Student: The binder covers a patch of strands, bordered by helices and loops, on a nucleotidyltransferase domain-containing protein from an Actinomycetes bacterium.

The target sequence is: MEIAFGPVPLLKAAFEHISGVEAAAIFGSWAHRTLGRPGAPPADIDVLVVGTPDPAQIYDACSRVGATLRRQVNPTILTSHEWNQRTPFLDEVRRGGLLAIAGNLDEDSKE

The starting design, a 90-residue minibinder, is: NSEEILRILRDILAEVLEEAKKNPKDFKFTPRVKKEIARKLKEEIGLELSEEKLDIAAEYAGRAYKRLKRAGFDFEIVLRNLTDQVYPHL

In silico complex, binder last:
Amino acid sequence: MEIAFGPVPLLKAAFEHISGVEAAAIFGSWAHRTLGRPGAPPADIDVLVVGTPDPAQIYDACSRVGATLRRQVNPTILTSHEWNQRTPFLDEVRRGGLLAIAGNLDEDSKE
Amino acid sequence: NSEEILRILRDILAEVLEEAKKNPKDFKFTPRVKKEIARKLKEEIGLELSEEKLDIAAEYAGRAYKRLKRAGFDFEIVLRNLTDQVYPHL
């Protein structure tokens, strides 16, 4: 996969002007394949968005990027509180690897 | 009025999601959502959507449900994201 023409640069640009996005990343099979884990070629691009953005802006941006890539881009929006919960699923998302789009989802509290 | 539509939609989706959890193998999510949207909007606020709009809204609900279910997110995250994806089609 070519990062320069792949989903990360496009999503970074699409999300750049959306207020309320505290962090965002690609997760799931697309991220796993990009990070070298074996598996079937990914069809969809799963995107995690943390913050309080207007959902319509996120869905519109993902739809535009998806049209360019000829793939579905599937956002799921979480609050910061929800992302910080320790559930088996979210722990697996953290361990499975993330491709950063905005902010930093991998950082511990560093401030 | 849009706040009422959002509340009604969220309530419908919460109920249908709970039903789907109880019968995951045989539950027909899309048709159930279509039926409940039509019924509840008419009963609670007198709004009758065309059959075409009902089909579109239910189809988006069904597609989003399958995706969100596969991902493994918690109920509240699924409910909110599902509501936000369906609402623009009402």
């Amino acid at each position: 996969m070519e990062i320069a023409f792949g989903p990360v640069p496009l999503l970074k640009a699409a999300f750049e002007h959306i207020s309320g996005v505290e962090a965002a990343a690609i997760f799931g099979s697309w991220a796993h394949r990009t990070l070298g884990r074996p598996g079937a070629p990914p069809a969809d691009i799963d995107v995690l968005v943390v913050g309080t953005p207007d959902p319509a802006q996120i869905y519109d941006a993902c739809s535009r990027v998806g049209a360019t890539l000829r793939r579905q881009v599937n956002p799921t929006i979480l609050t910061s509180h929800e992302w910080n919960q320790r559930t088996p699923f979210l722990d697996e998302v953290r361990r499975g690897g993330l491709l950063a789009i905005a902010g930093n989802l991998d950082e511990d509290s560093k401030e | 009025n849009s706040e009422e539509i959002l509340r009604i939609l969220r309530d419908i989706l919460a109920e249908v999601l709970e039903e789907a959890k109880k019968n995951p193998k045989d539950f027909k999510f899309t048709p159930r959502v279509k039926k409940e949207i039509a019924r509840k909007l008419k009963e609670e606020i007198g709004l009758e959507l065309s059959e075409e709009k009902l089909d579109i809204a239910a189809e988006y609900a069904g597609r989003a449900y399958k995706r969100l279910k596969r991902a493994g997110f918690d109920f509240e995250i699924v409910l909110r994201n599902l509501t936000d994806q369906v609402y623009p089609h009402l």

What does that surface offer?

Tutor: It offers exposed strand backbone, nonpolar and aromatic side chains, and some acidic groups. The binder meets it with helices 3 and 4 and the loop between them. All structures and binding effects here are computed rather than measured. Each trial makes a replacement in the parent sequence, meaning the best design so far.

Student: Would R63E make the binder better?

Tutor: Probably not; predicted binding looks unchanged. Neither arginine nor glutamate at this helix 3 position keeps a contact with the target, which may be why reversing the charge matters so little. The parent sequence keeps R63.

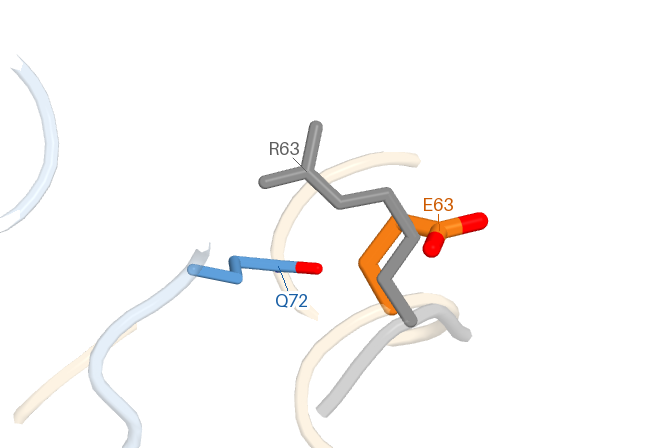
R63E is shown near target Q72, with the old side chain in gray, the new one in orange and the target's residues in blue. The close-ups each come from a single predicted structure, whose polar contacts are dashed; the description keeps to bonds found in a majority of the models.

Student: Relative to the parent sequence, would N81K be expected to raise or lower binding?

Tutor: Lower it, most likely, and by a lot. Binder N81, in helix 4, hydrogen-bonds to target Y59 and the backbone of target I77, and rests against target T76 and I77. The lysine variant cannot be placed reliably on the target, so its contacts are unknown. A long, charged side chain presumably fits poorly where a compact amide meets a strand. N81 stays.

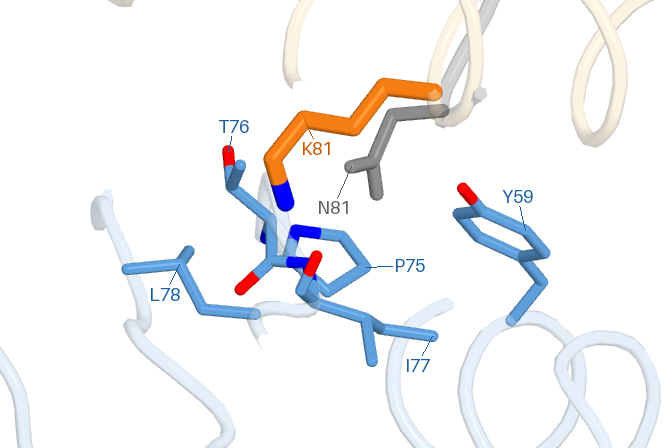
N81K is overlaid on the parent sequence's pose, beside target Y59, P75, T76, I77 and L78.

Student: What consequence does F73D have for binding?

Tutor: Predicted binding becomes much weaker. From the binder's loop, F73 nestles against target F27, L48, T76, L78 and F89. With aspartate, no trustworthy bound arrangement emerges. The likely difficulty is that a small carboxylate gives up its water for little return on this largely nonpolar patch. F73 is kept.

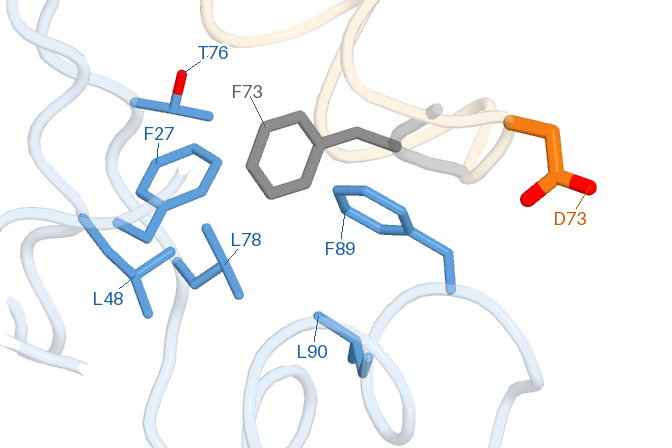
F73D is overlaid on the parent sequence's pose, among target F27, L48, T76, L78, F89 and L90.

Student: Would the P88V variant outcompete the parent sequence for the target?

Tutor: Yes, the prediction is that it would. Proline at this helix 4 position has no lasting target contact, whereas valine lies against target Y59. Binder A71 also gains a contact with target F89. The added nonpolar packing may explain the gain, and removing a proline may also make the helix more regular. P88V joins the parent sequence.

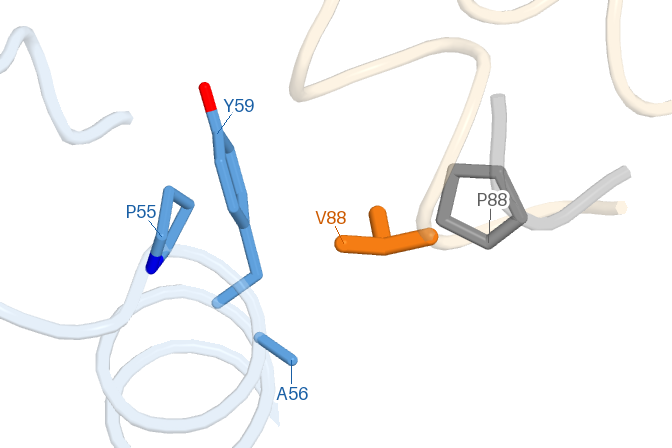
P88V is shown with target P55, A56 and Y59.

Student: Does D11G leave the binder's affinity intact?

Tutor: No, predicted affinity drops. Neither residue at this helix 1 position engages the target, so contacts do not explain the loss. Glycine's flexibility tends to destabilize helices, which could affect the binder's own fold. D11 stays.

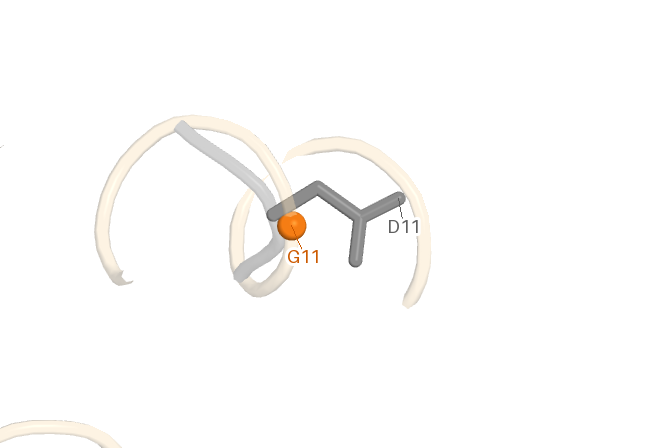
D11G is shown with no target residue close enough to draw.

Student: Would E76D make the binder better?

Tutor: Probably not; it looks worse in the prediction. Binder E76, in helix 4, only grazes target E82, and the shorter aspartate has no regular partner. So faint a contact between acids hardly explains the result, though aspartate's lower preference for helices might. E76 is kept.

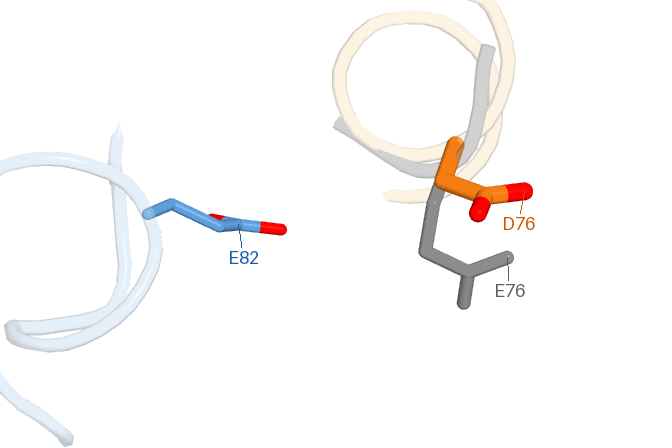
E76D is shown near target E82.

Student: Would R80K be expected to raise or lower binding relative to the parent sequence?

Tutor: Lower it, most likely, and sharply. Binder R80, in helix 4, hydrogen-bonds to the backbone of target I77 and forms a salt bridge with target E82. Lysine is modelled making the same contacts, so they alone do not explain the drop. Arginine's broad, flat guanidinium group may serve these partners with better geometry than lysine's amine can. R80 stays.

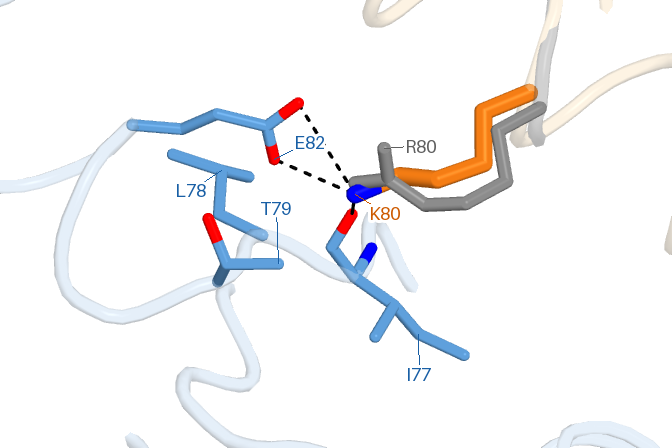
R80K is shown with target I77, L78, T79 and E82.

Student: What does Q85L do to binding?

Tutor: Binding is predicted to become stronger. In the parent sequence, binder Q85 in helix 4 both touches target Y59 and hydrogen-bonds to it. Leucine gives up the hydrogen bond but keeps the packing. This suggests that nonpolar cover for the tyrosine ring is worth more here than a polar bond that water could also supply. Q85L is carried forward alongside P88V.

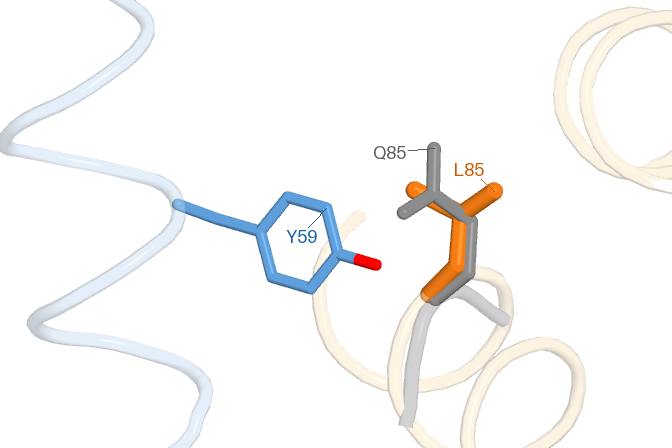
Q85L is shown beside target Y59.

Student: Would the K42P variant outcompete the parent sequence?

Tutor: Plausibly not; they look evenly matched in the prediction. This helix 2 position makes no sustained target contact with either residue. Proline often disrupts a helix, so the tie should not be read as proof that the fold is equally stable. K42 remains.

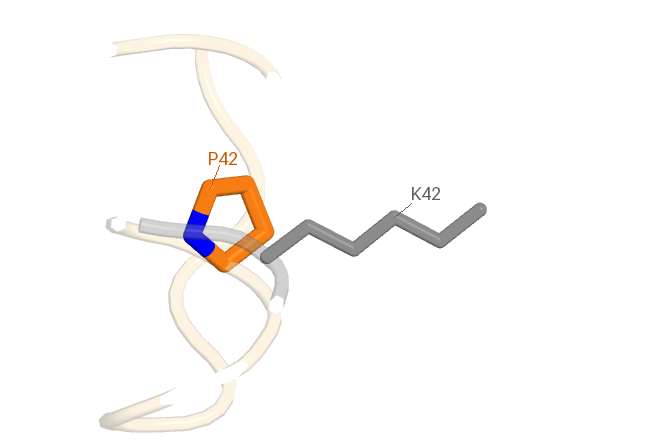
K42P is shown with no target residue within drawing range.

Student: Does V16L leave affinity intact?

Tutor: Yes, predicted affinity is about the same. Neither valine nor leucine at this helix 1 position holds a target contact, and the binder apparently accommodates the slightly larger nonpolar group. With nothing gained, the parent sequence keeps V16.

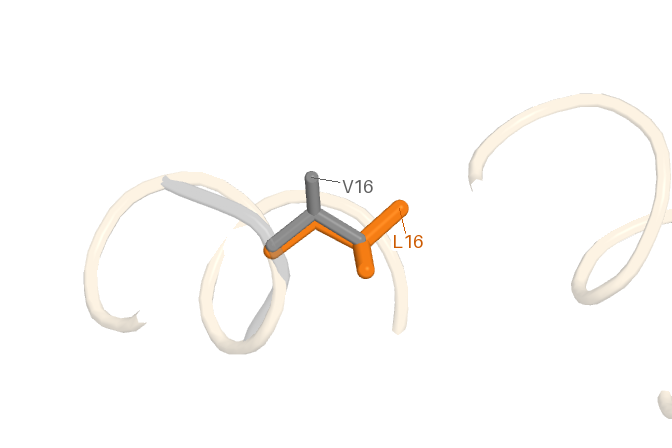
V16L is shown without any nearby target residue.

Student: Would R80Y make the binder better?

Tutor: Probably not; predicted binding looks far worse. Tyrosine loses arginine's hydrogen bond to the target I77 backbone and its salt bridge with target E82, and finds no stable substitute. Elsewhere, binder A71 loses contact with target F89, and binder F73 with target L78. Taken with R80K, this suggests that neither positive charge nor a large, flat side chain is enough by itself. R80 stays.

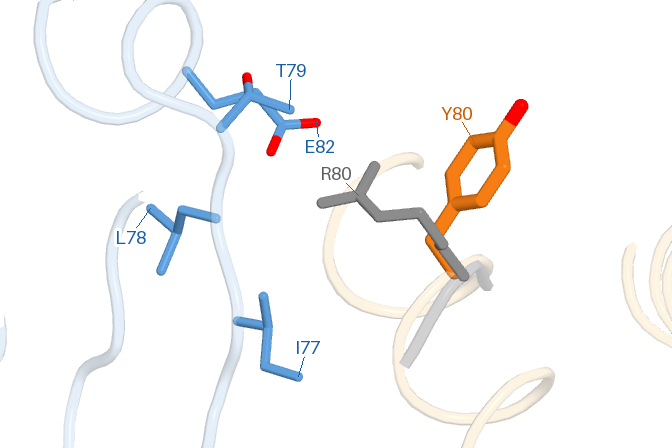
R80Y is shown with target I77, L78, T79 and E82.

Student: Relative to the parent sequence, would A71R be expected to raise or lower binding?

Tutor: Raise it, most likely. Alanine at this helix 3 position touches target F89. Arginine keeps that contact, reaches target F27 and forms a salt bridge with target D46. Its long stem plausibly suits the aromatic rings while its tip pairs with the acid. That seems to outweigh the packing lost between binder L68 and target T76, and between binder F73 and target L48. A71R enters the parent sequence.

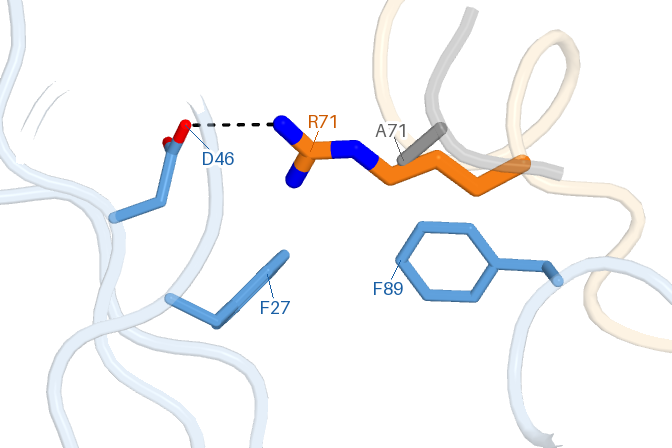
A71R is shown with target F27, D46 and F89.

Student: What consequence does L9T have for binding?

Tutor: Essentially none is predicted. Threonine is smaller and more polar than leucine, but neither has a persistent target contact from this spot in helix 1, which may explain the indifference. L9 is kept.

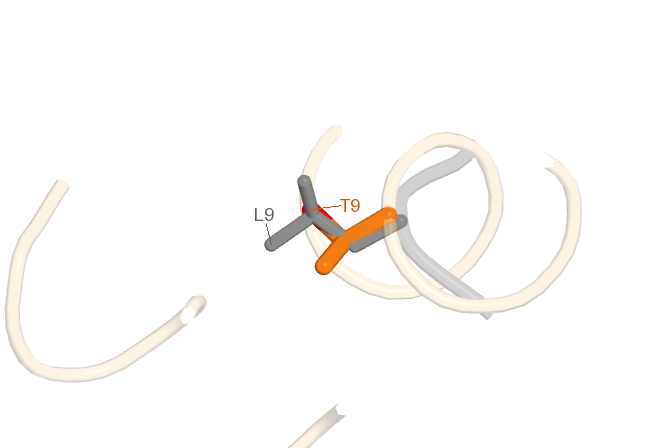
L9T is shown with no target residue near enough to include.

Student: Would the D84N variant outcompete the parent sequence?

Tutor: No, it would be expected to lose. Aspartate and asparagine at this helix 4 position both sit against target P55, so the contacts offer no explanation. Their shapes are similar, which points tentatively to a role for the negative charge, perhaps within the binder itself. D84 stays.

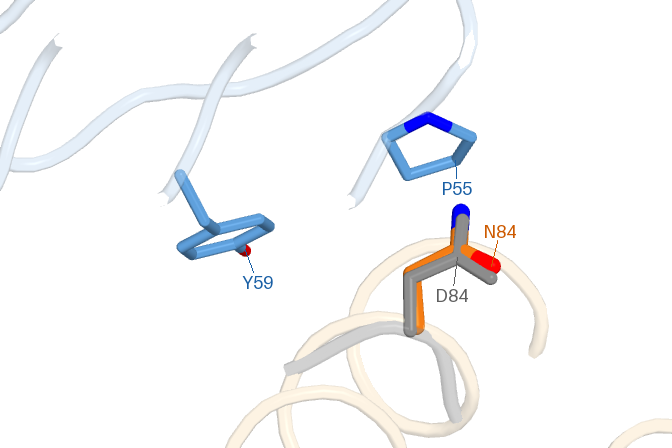
D84N is shown near target P55 and Y59.

Student: Does F73H leave affinity intact?

Tutor: Yes, computed affinity is roughly intact. Binder F73 now lies against target T76, L78 and F89, and histidine retains only the F89 contact. Set beside F73D, this suggests that a mostly uncharged ring can serve in this loop where a carboxylate cannot, although the two trials start from different parent sequences. F73 remains.

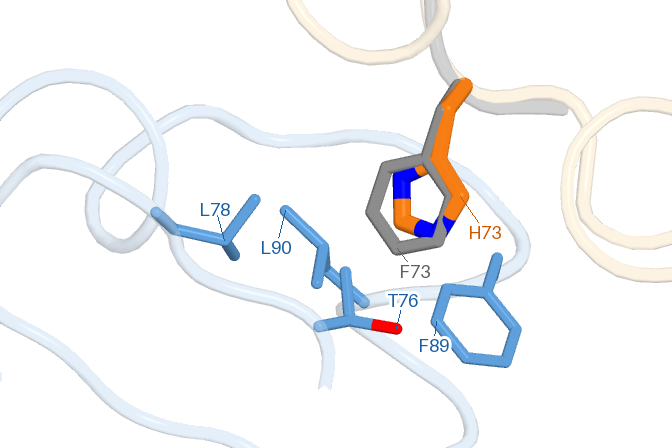
F73H is shown with target T76, L78, F89 and L90.

Student: Would L68A make the binder better?

Tutor: Probably not; modelled binding looks worse. Binder L68, in helix 3, now only brushes target T76. Alanine makes no consistent contact, and binder F73 also loses its packing against target L78. Leucine's bulk may therefore help position the neighboring loop, even with little target contact of its own. L68 is kept.

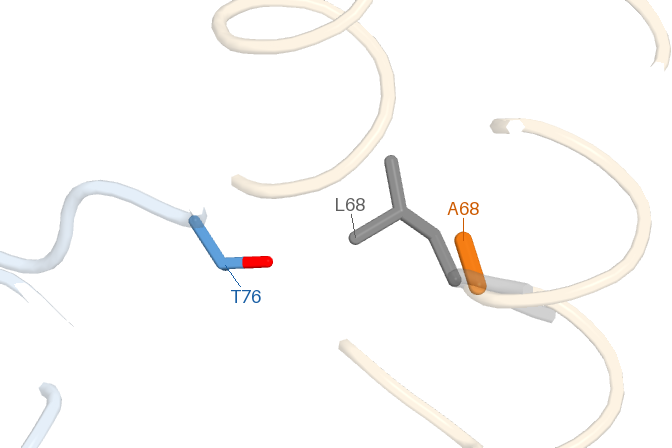
L68A is shown near target T76.

Student: Would L85F be expected to raise or lower binding?

Tutor: Lower it, most likely, and by a wide margin. Both side chains meet target Y59 from helix 4, so the contacts do not reveal why. Since leucine also beats glutamine here, the position seems to favor a nonpolar group of moderate size, and a rigid ring may be too bulky. L85 stays.

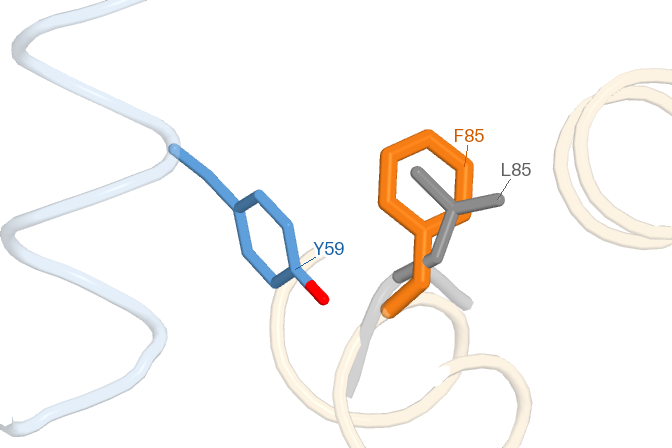
L85F is shown beside target Y59.

Student: What consequence does Y60F have for binding?

Tutor: None to speak of; predicted binding is unchanged. Either ring at this helix 3 position just skims target Q72, so the tyrosine hydroxyl appears to contribute little. The parent sequence keeps Y60.

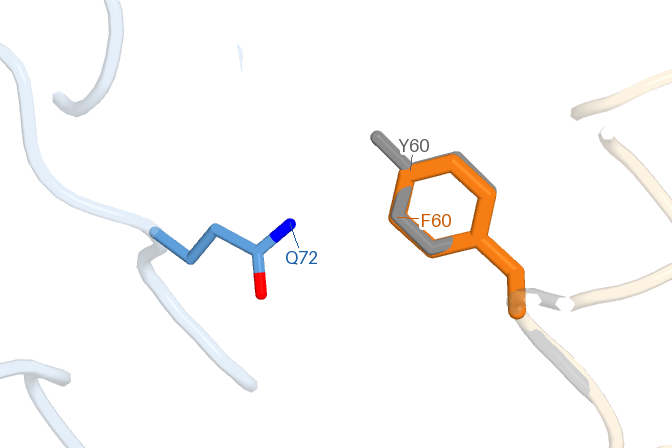
Y60F is shown near target Q72.

Student: Which design comes out best overall?

Tutor: The one carrying A71R/Q85L/P88V. It is predicted to bind far better than the starting design, and its interface is modelled with confidence.

Its sequence is: NSEEILRILRDILAEVLEEAKKNPKDFKFTPRVKKEIARKLKEEIGLELSEEKLDIAAEYAGRAYKRLKRRGFDFEIVLRNLTDLVYVHL

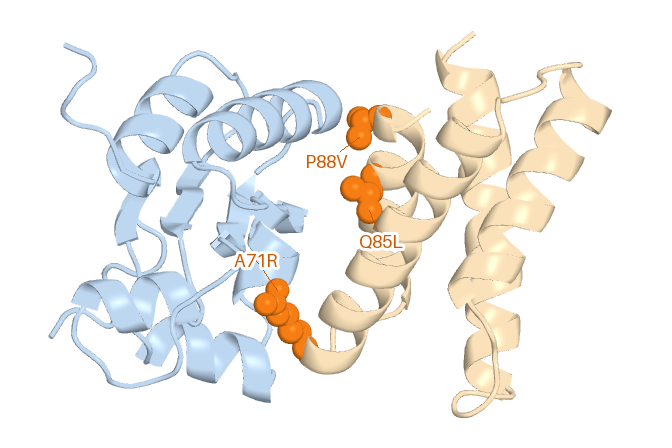
The whole final complex is shown with the target in pale blue, the binder in pale orange and the side chains of A71R/Q85L/P88V as orange spheres.

Student: What does this target want from a binder?

Tutor: The predictions favor a polar center with nonpolar packing on either side. At the center, binder R80 and N81 hydrogen-bond to the backbone of target I77, and R80 also pairs with target E82. Binder I77 rests nearby on target L78 and E82, though no trial tests it.

On one side, target Y59 favors moderately sized aliphatic partners: binder L85, and binder V88, which also meets target A56. Aspartate is preferred over asparagine at binder position 84, against target P55. On the other side, the patch around target F89 favors a ring at binder position 73 and an arginine at 71 that also reaches target F27 and D46.

In the binder, the predictions argue against lysine or tyrosine at 80, lysine at 81, aspartate at 73 and phenylalanine at 85. They also favor keeping binder D11, L68 and E76, which have little or no target contact but may support the shape that presents the interface.